# Reshaping a Nanobody's Contact Surface for the PG0870-Related Protein

The target is the PG0870-related protein from Bacteroides, and the binder is a nanobody. Residues are numbered sequentially along each chain as shown.

Target sequence: MEKEYRYSLDNRRGANFIHICPNCGKRKFKRYIDNTTMEYIAEDVGKCNRLIKCGFHKPPKVHFQEHPEEKTKRNELYRKKKATKIPN

Starting binder sequence: QVQLQESGGGLVQAGGSLRLSCAASGSISRIYYMTWYRQAPGKQREWVATMYRGGGTNYASSVEGRFTLSRDNAKNTVYLQMNSLKPEDTAVYYCNLYDNYNTYWGQGTQVTVSS

Modelled complex:
């Protein structure tokens, strides 16, 4: 079952799913997943849980404005996965 | 609103150095980071390097070890020291500021590296 959003913050619990914030250096950073591939978008694409002292948030939209070629590649992969899905 | 002004571009021989500046002015958020991009003629815009507000830096692999970010917080200015320049570094260099809500762009500064 596909998720409603193509990109979302990784909501899995555990030490392996929280990362070093690129802005503050604390291990309080949740990264965004591409729900088509279940892979992280980039190391600096996410949200820091230190809302008051840090507040860093880099959403996928900003990343793809910075990297338009990556957006093109991901859209092509998404279309291929849609085209190869065969209903049972 | 935020305004960005790049400076420091020019013509330099291969192996030489330049220092770019990006000065931010206006209503600057306490939460922001600044990024350098470049675009060569006929090519897509390429990310170069990012300076996070907390002082962290990240570099594209093509420039790591040759380019260095620094900043002057009193002037809201980020610097890009470009050493060991190659003809492939020829491009218009753009400064960008993201403040968790808005993205702002400078007008760019030309860097030309002759062989």
């Amino acid at each position: 079952m596909e998720k409603e959003y193509r990109y979302s913050l990784d909501n899995r619990r555990g030490a392996n799913f929280i990362h070093i914030c690129p802005n503050c250096g604390k291990r309080k950073f949740k990264r965004y997943i591409d729900n088509t591939t279940m892979e992280y978008i980039a190391e600096d694409v996410g949200k820091c849980n230190r809302l008051i002292k840090c507040g860093f948030h880099k959403p996928p939209k900003v990343h793809f404005q910075e990297h338009p070629e990556e957006k093109t590649k991901r859209n092509e992969l998404y279309r291929k996965k849609k085209a190869t899905k065969i209903p049972n | 609103q935020v305004q960005l002004q790049e400076s420091g571009g020019g013509l330099v021989q291969a192996g030489g150095s330049l220092r770019l500046s990006c000065a931010a002015s206006g209503s600057i958020s306490r939460i922001y980071y600044m990024t350098w991009y470049r675009q060569a003629p006929g090519k897509q815009r390429e990310w170069v390097a990012t300076m996070y507000r907390g002082g962290g830096t990240n570099y594209a692999s093509s420039v790591e070890g040759r380019f260095t970010l620094s900043r002057d917080n009193a002037k809201n200015t980020v610097y890009l020291q470009m050493n060991s320049l190659k003809p492939e570094d020829t491009a218009v260099y753009y400064c960008n500021l993201y403040d968790n809500y808005n993205t702002y762009w400078g007008q760019g500064t030309q860097v030309t590296v002759s062989s």

Structures and outcomes alike are computed, not measured: what each sequence change does is inferred from how a structure prediction model rates the interface.

## The CDR2 glycines and a CDR3 tyrosine

The starting sequence is the first template, meaning the best design so far, against which the next design is compared. The first design carries two mutations, G54→D in CDR2 and Y98→F in CDR3. One adds a negative charge to a loop that had no side chain there, and the other removes a hydroxyl group but keeps the aromatic ring. The template has no reliably predicted placement on the target, so the old contacts of both residues are unknown. The target bound by this double variant is a pairing predicted to associate less readily than the template's, and the template stays as it was. The variant has no dependable placement either, so contacts cannot explain the result or divide it between the two mutations.

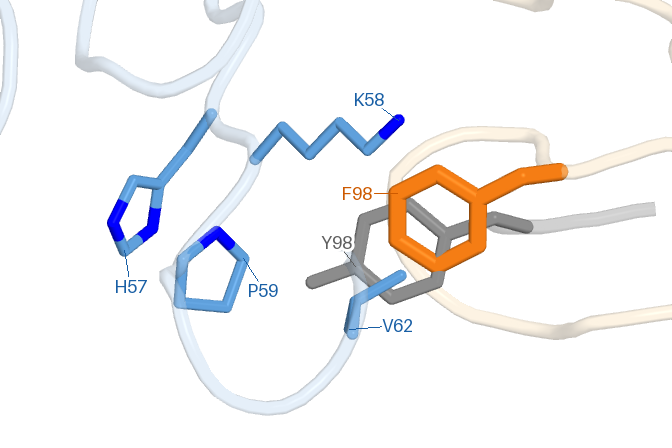
Close-up of Y98→F, with the old side chain in gray, the new one in orange, and the target's H57, K58, P59 and V62 in blue. The close-ups each come from a single predicted structure, whose polar contacts are dashed; a bond that most other predictions lack is treated as absent in the text.

The next design makes one mutation, G56→H, also in CDR2. Glycine has no side chain to offer, and its contacts in the template are again unknown. With G56→H, the binder likely ranks far above the template. A trustworthy placement now appears, in which the binder's H56 rests against the target's P22. Histidine probably helps by supplying a ring with surface to lay on the proline. H56 is carried forward into the new template.

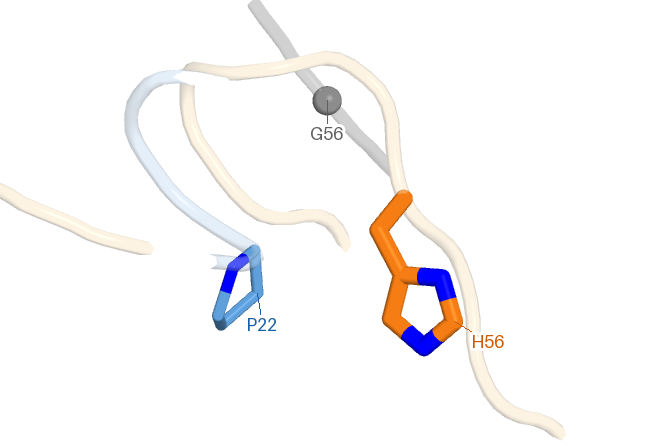
Close-up of G56→H, with the target's P22 drawn.

One position earlier, the mutation G55→Y puts a large aromatic side chain where the template's G55 only grazes the target's P22. Carrying G55→Y, the binder is probably weaker than the template, which is kept. The new tyrosine finds no lasting contact on the target. A bulky ring with no partner likely brings little benefit, though the contacts do not show why the design falls behind.

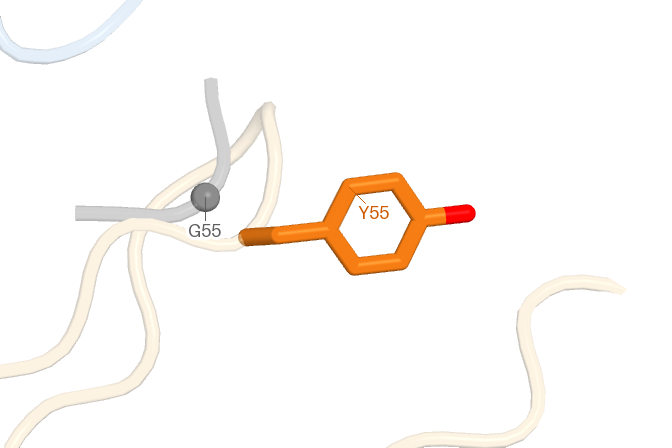
Close-up of G55→Y, where no target residue is close enough to be drawn.

## The CDR1 tyrosines and their CDR2 neighbors

In CDR1, the mutation Y32→L swaps an aromatic side chain for a smaller aliphatic one. In the template, Y32 makes only marginal contact with the target's N23. The target bound by the Y32→L variant forms a complex expected to associate less readily than the template's, so Y32 stays. L32 does find a greasy partner in the target's F56, and the binder shifts on the surface. Its Y37 now hydrogen-bonds to the target's E66, while its Y98 hydrogen-bonds to the backbone of H57 and lies against K58. In exchange, the binder's I31 loses its contacts with G55 and F56, and its Y52 loses a hydrogen bond to K58. These losses may outweigh the gains.

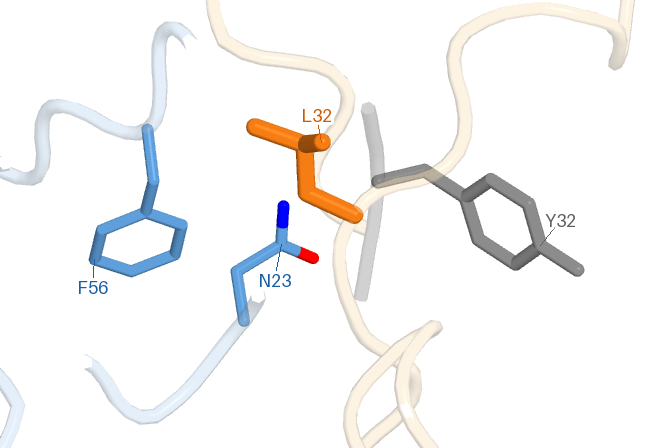
Close-up of Y32→L, with the target's N23 and F56 drawn.

The next design combines Y33→A in CDR1 with G54→K in CDR2. In the template, Y33 lies against the target's F56, K58 and E66 and hydrogen-bonds to E66, while G54 forms backbone-to-backbone hydrogen bonds with P22 and N23. With Y33→A and G54→K, the binder likely ranks alongside the template, which is retained. A33 makes no lasting contact. K54 keeps a backbone hydrogen bond to the target's N23 and adds side-chain contact with N23 and C24. The binder also shifts: its Y32 takes over contact with G55 and F56 from I31, its Y37 hydrogen-bonds to E66, and its W47 leaves H67. Gains and losses may roughly cancel, but the two mutations cannot be judged separately.

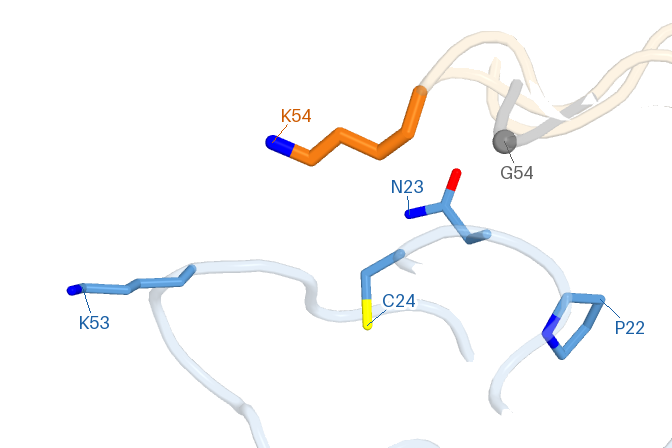
Close-up of G54→K, with the target's P22, N23, C24 and K53 drawn.

Another double design pairs Y32→H in CDR1 with Y52→L in CDR2. The template's Y32 has only its slight contact with the target's N23. Y52 is far busier: it lies against P22, D44 and F56 and hydrogen-bonds to D44 and K58. Carrying Y32→H and Y52→L, the binder is probably much weaker than the template, which stays unchanged. The model no longer finds a dependable placement. Leucine has neither the ring nor the hydroxyl of tyrosine, which likely matters at so busy a position, but the share owed to Y32→H remains unknown.

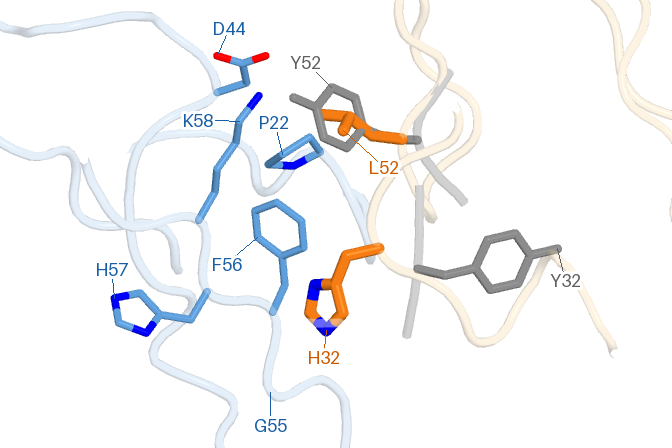
Close-up of Y52→L and Y32→H, with the variant laid onto the earlier design's pose and the target's P22, D44, G55, F56, H57 and K58 drawn.

## Side chains from all three loops

Back in CDR3, the mutation Y98→I exchanges an aromatic residue for an aliphatic one. The template's Y98 lies against the target's V62. The complex of the target with the Y98→I variant is predicted to associate less readily than the template's, so Y98 is kept. I98 now sits against the target's K61 in a shifted arrangement, and the binder's N100 loses its hydrogen bonds to the backbone of G55 and H57. Isoleucine lacks tyrosine's ring and hydroxyl, and probably makes a poorer anchor here.

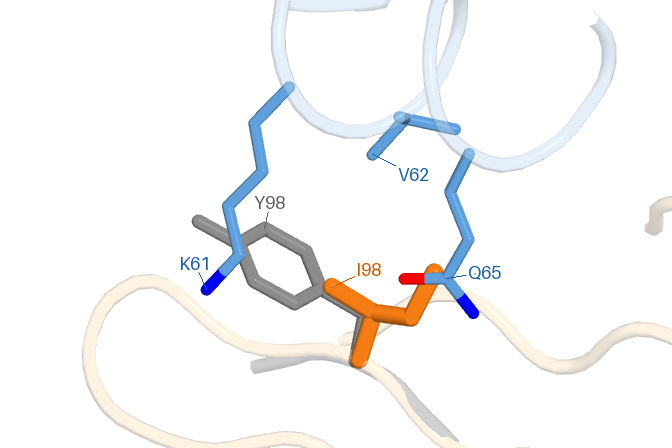
Close-up of Y98→I, with the old binder laid onto the new pose and the target's K61, V62 and Q65 drawn.

The mutation H56→N returns to CDR2, where the template's H56 rests against the target's P22. With H56→N, the binder likely ranks below the template, and H56 remains. N56 hydrogen-bonds to the backbone of P22 instead of covering its side chain. Elsewhere, the binder's Y37 gains a hydrogen bond to E66 and its Y98 gains one to the backbone of H57, while its Y52 loses one to K58. Asparagine is smaller than histidine and has no ring, so it likely covers the proline less well.

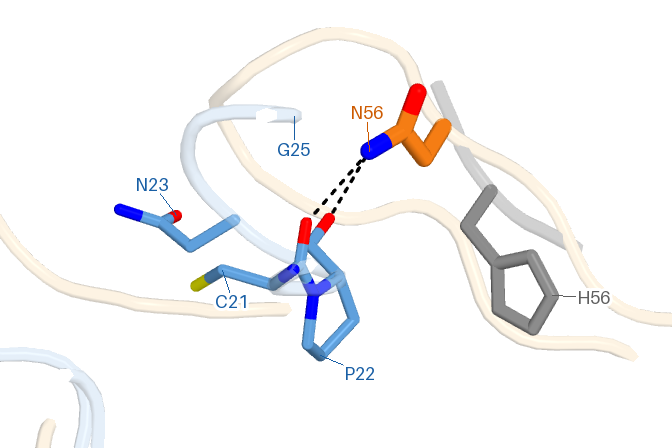
Close-up of H56→N, with the target's C21, P22, N23 and G25 drawn.

In CDR1, the mutation I31→L changes the shape of a side chain but hardly its size or greasiness. The template's I31 sits against the target's C54, G55 and F56. Carrying I31→L, the binder is probably weaker than the template, so I31 stays. L31 holds none of those contacts. Their loss fits the prediction, but size and polarity are too similar to explain why leucine fails to keep them.

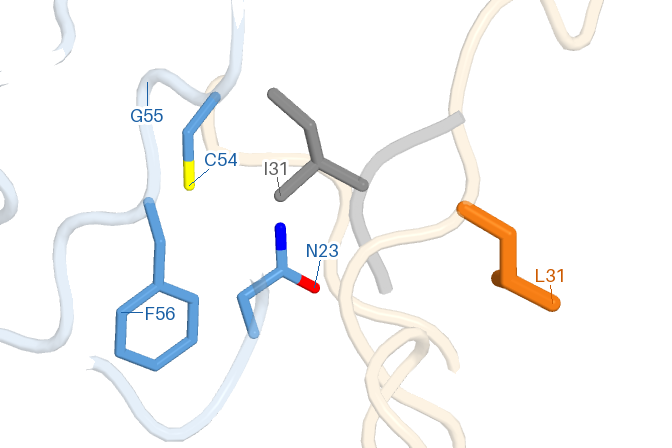
Close-up of I31→L, with the target's N23, C54, G55 and F56 drawn.

The mutation Y52→E tests the middle of CDR2 by itself. As before, the template's Y52 lies against the target's P22, D44 and F56 and hydrogen-bonds to D44 and K58. The target and the Y52→E variant are predicted to associate much less readily than the target and the template, which is kept. No trustworthy placement survives. Glutamate has no aromatic ring to set against P22 and F56, and that is probably a large part of the loss.

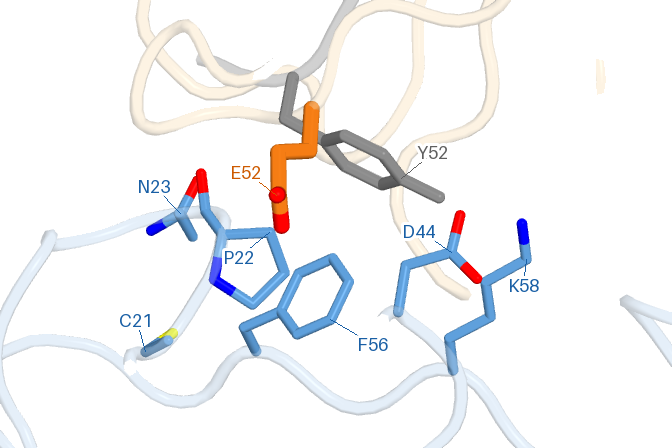
Close-up of Y52→E, with the variant laid onto the earlier design's pose and the target's C21, P22, N23, D44, F56 and K58 drawn.

The next design joins H56→D in CDR2 to N100→M in CDR3. In the template, H56 rests against the target's P22, and N100 hydrogen-bonds to the backbone of G55 and H57. With H56→D and N100→M, the binder likely ranks below the template, and neither mutation is kept. D56 scarcely meets P22, while M100 gives up the hydrogen bonds for greasy contact with the target's F56 and H57. The binder's Y52 also loses its hydrogen bond to K58. The smaller, charged aspartate is probably a poor cover for proline, but the effects of the two mutations cannot be separated.

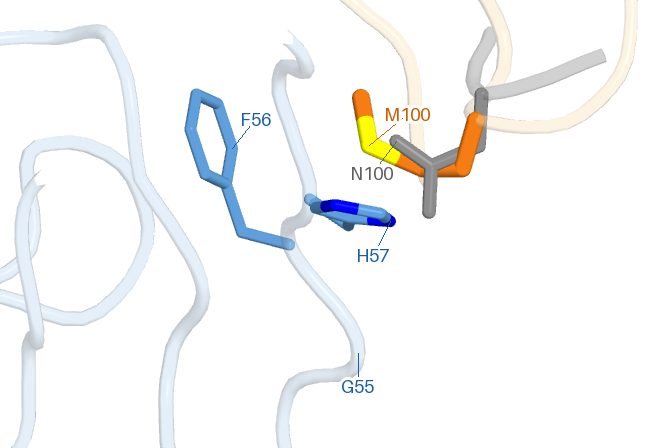
Close-up of N100→M, with the target's G55, F56 and H57 drawn.

## The end of CDR3 and the middle of CDR2

Near the end of CDR3, the mutation T103→I replaces a small polar residue with a larger, greasy one. The template's T103 has no lasting contact with the target. Carrying T103→I, the binder is probably stronger than the template. I103 settles against the target's V62 and E66, and the binder shifts. Its Y32 now hydrogen-bonds to the backbone of C54 and lies against G55 and F56, while its I31 leaves G55 and F56 and its W47 leaves H67. A greasy side chain next to V62 likely accounts for some of the gain. I103 joins H56 in the new template.

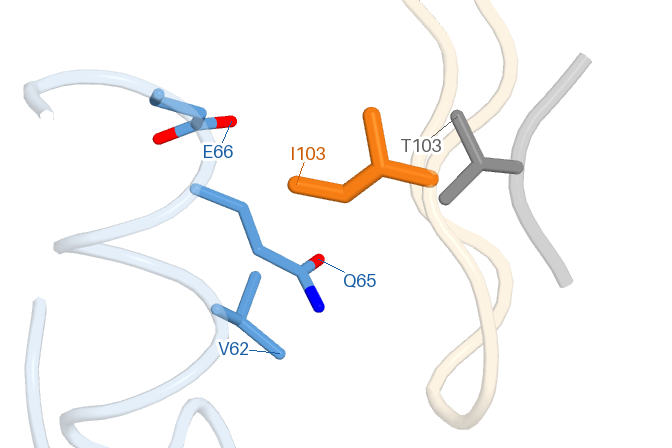
Close-up of T103→I, with the target's V62, Q65 and E66 drawn.

The mutation Y52→K places a positive charge in the middle of CDR2. In the current template, Y52 lies against the target's P22, D44 and F56 and hydrogen-bonds to D44. The complex with the Y52→K variant is expected to associate much less readily than the template's, and Y52 is retained. The predicted placement is lost once more. Lysine's charge is opposite to that of D44, yet this attraction apparently cannot replace what the tyrosine ring provides.

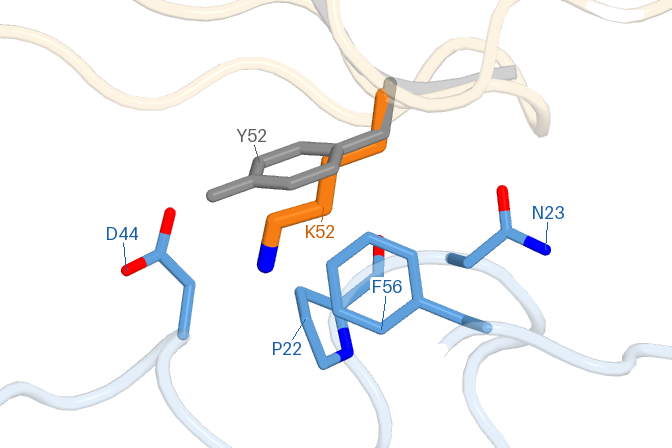
Close-up of Y52→K, with the variant laid onto the earlier design's pose and the target's P22, N23, D44 and F56 drawn.

In CDR3, the mutation Y98→Q keeps a polar side chain but removes the ring. The template's Y98 hydrogen-bonds to the backbone of the target's H57 and lies against K58 and V62. With Y98→Q, the binder likely ranks below the template, so Y98 stays. Q98 has only faint contact with V62 and E66. The binder shifts too, with I31 regaining C54, G55 and F56 as Y32 lets go of the same three residues. Polarity without an aromatic ring is probably not enough here.

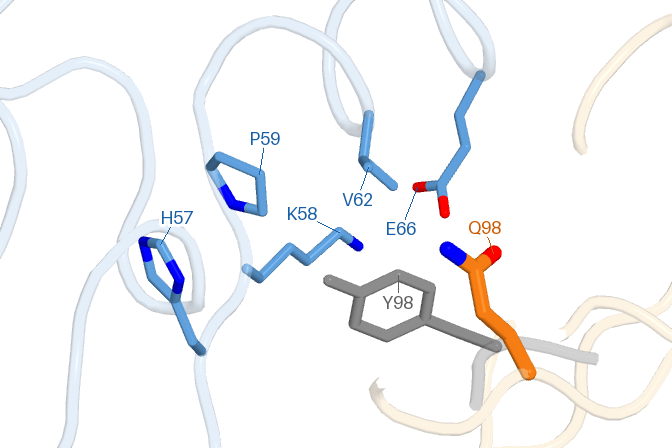
Close-up of Y98→Q, with the target's H57, K58, P59, V62 and E66 drawn.

The mutation R53→Q removes a positive charge from CDR2, at a residue that has only slight contact with the target's N23. Carrying R53→Q, the binder is probably no different from the template, which keeps R53. Q53 meets N23 just as lightly, and the binder's R30 gains a hydrogen bond to the backbone of C54. A side chain that does so little at the interface can likely lose its charge at little cost.

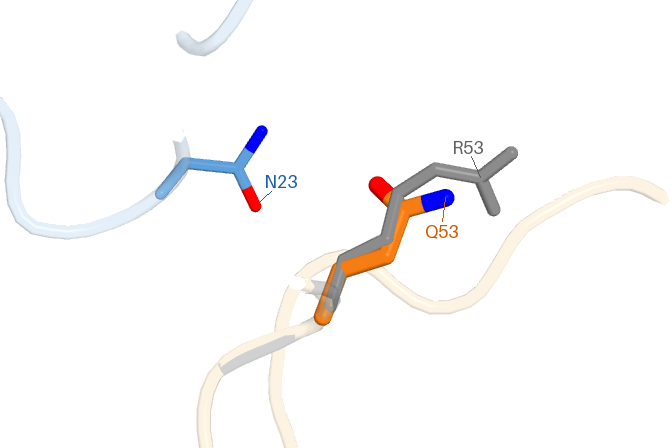
Close-up of R53→Q, with the target's N23 drawn.

The mutation Y52→E now comes up again, on a template that also carries I103. Y52 still lies against the target's P22, D44 and F56 and hydrogen-bonds to D44. The target is predicted to associate with this variant much less readily than with the template, and Y52 is kept. Again there is no dependable placement. The added contacts of I103 apparently do not make up for the missing ring.

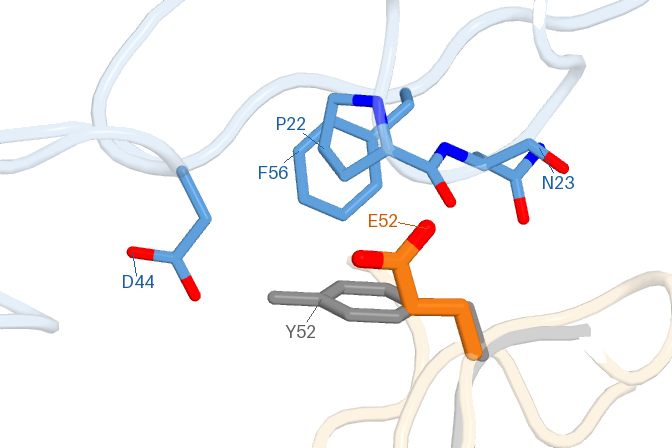
Close-up of Y52→E, with the variant laid onto the earlier design's pose and the target's P22, N23, D44 and F56 drawn.

## CDR1 and CDR3 changed together

This design combines Y33→S in CDR1 with D99→W in CDR3. The template's Y33 lies against the target's F56, K58 and E66 and hydrogen-bonds to K58 and E66, while D99 has no lasting contact. With Y33→S and D99→W, the binder likely ranks above the template, and both mutations are carried forward. Neither S33 nor W99 holds a lasting contact with the target. Around them, the binder's Y32 moves its hydrogen bond from the backbone of C54 to that of G55, R53 gains a backbone hydrogen bond to N23, and H56 reaches N23. N100 loses its hydrogen bonds to the backbone of G55 and H57. These contacts do not explain the improvement, nor do they show which mutation is responsible.

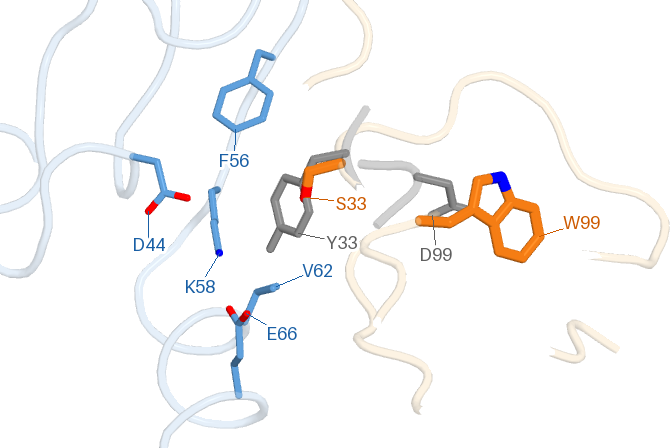
Close-up of Y33→S and D99→W, with the target's D44, F56, K58, V62 and E66 drawn.

The best design overall is this one, which differs from the starting sequence by Y33→S, G56→H, D99→W and T103→I. It is predicted to be a far stronger binder than the start, with a confidently modelled interface.

Final binder sequence: QVQLQESGGGLVQAGGSLRLSCAASGSISRIYSMTWYRQAPGKQREWVATMYRGGHTNYASSVEGRFTLSRDNAKNTVYLQMNSLKPEDTAVYYCNLYWNYNIYWGQGTQVTVSS

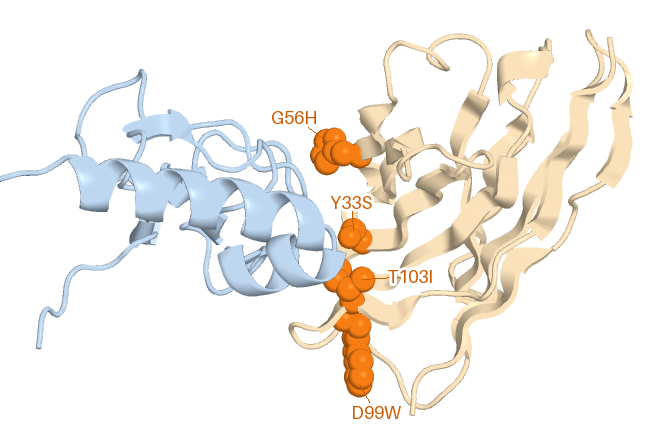
The whole final complex, with the target in pale blue, the binder in pale orange, and the side chains that differ from the start as orange spheres.

## What this target wants from a binder

The predictions favor an aromatic anchor in the middle of CDR2. Y52 lies against the target's P22, N23, D44 and F56 and hydrogen-bonds to D44. Glutamate and lysine are each predicted to be far worse there, and so is leucine, though it was tried only alongside Y32→H. Neither charge nor grease alone seems to replace tyrosine.

At position 56, they favor histidine, which in the best design reaches the target's N23 and C24. Glycine and asparagine look poorer, as does aspartate, though it came with N100→M. The neighboring G55 is best left small. G54 serves through its backbone, and the mutations tried there came only in pairs, so their own effects are uncertain.

In CDR3, position 98 favors tyrosine, which hydrogen-bonds to the backbone of H57 and lies against H57, K58 and V62. Isoleucine and glutamine both fall short, while phenylalanine was never tested alone. Position 103 favors a greasy side chain against V62, Q65 and E66. Y101 and N102, both untested, also reach Q65, so they are sensible residues to keep.

In CDR1, Y32 is worth keeping over leucine for its contact with F56. Replacing I31 with leucine also looks unhelpful. Position 33 seems tolerant of small residues, since alanine and serine each appear in designs that hold level or improve, though always with a second mutation. The benefit seen with W99 carries the same doubt.

Overall, the predictions favor rings over P22, F56 and H57, a greasy contact at V62, and polar partners for D44, Q65 and E66. They advise against giving up the ring at position 52 or 98, and against placing a bulky side chain at position 55.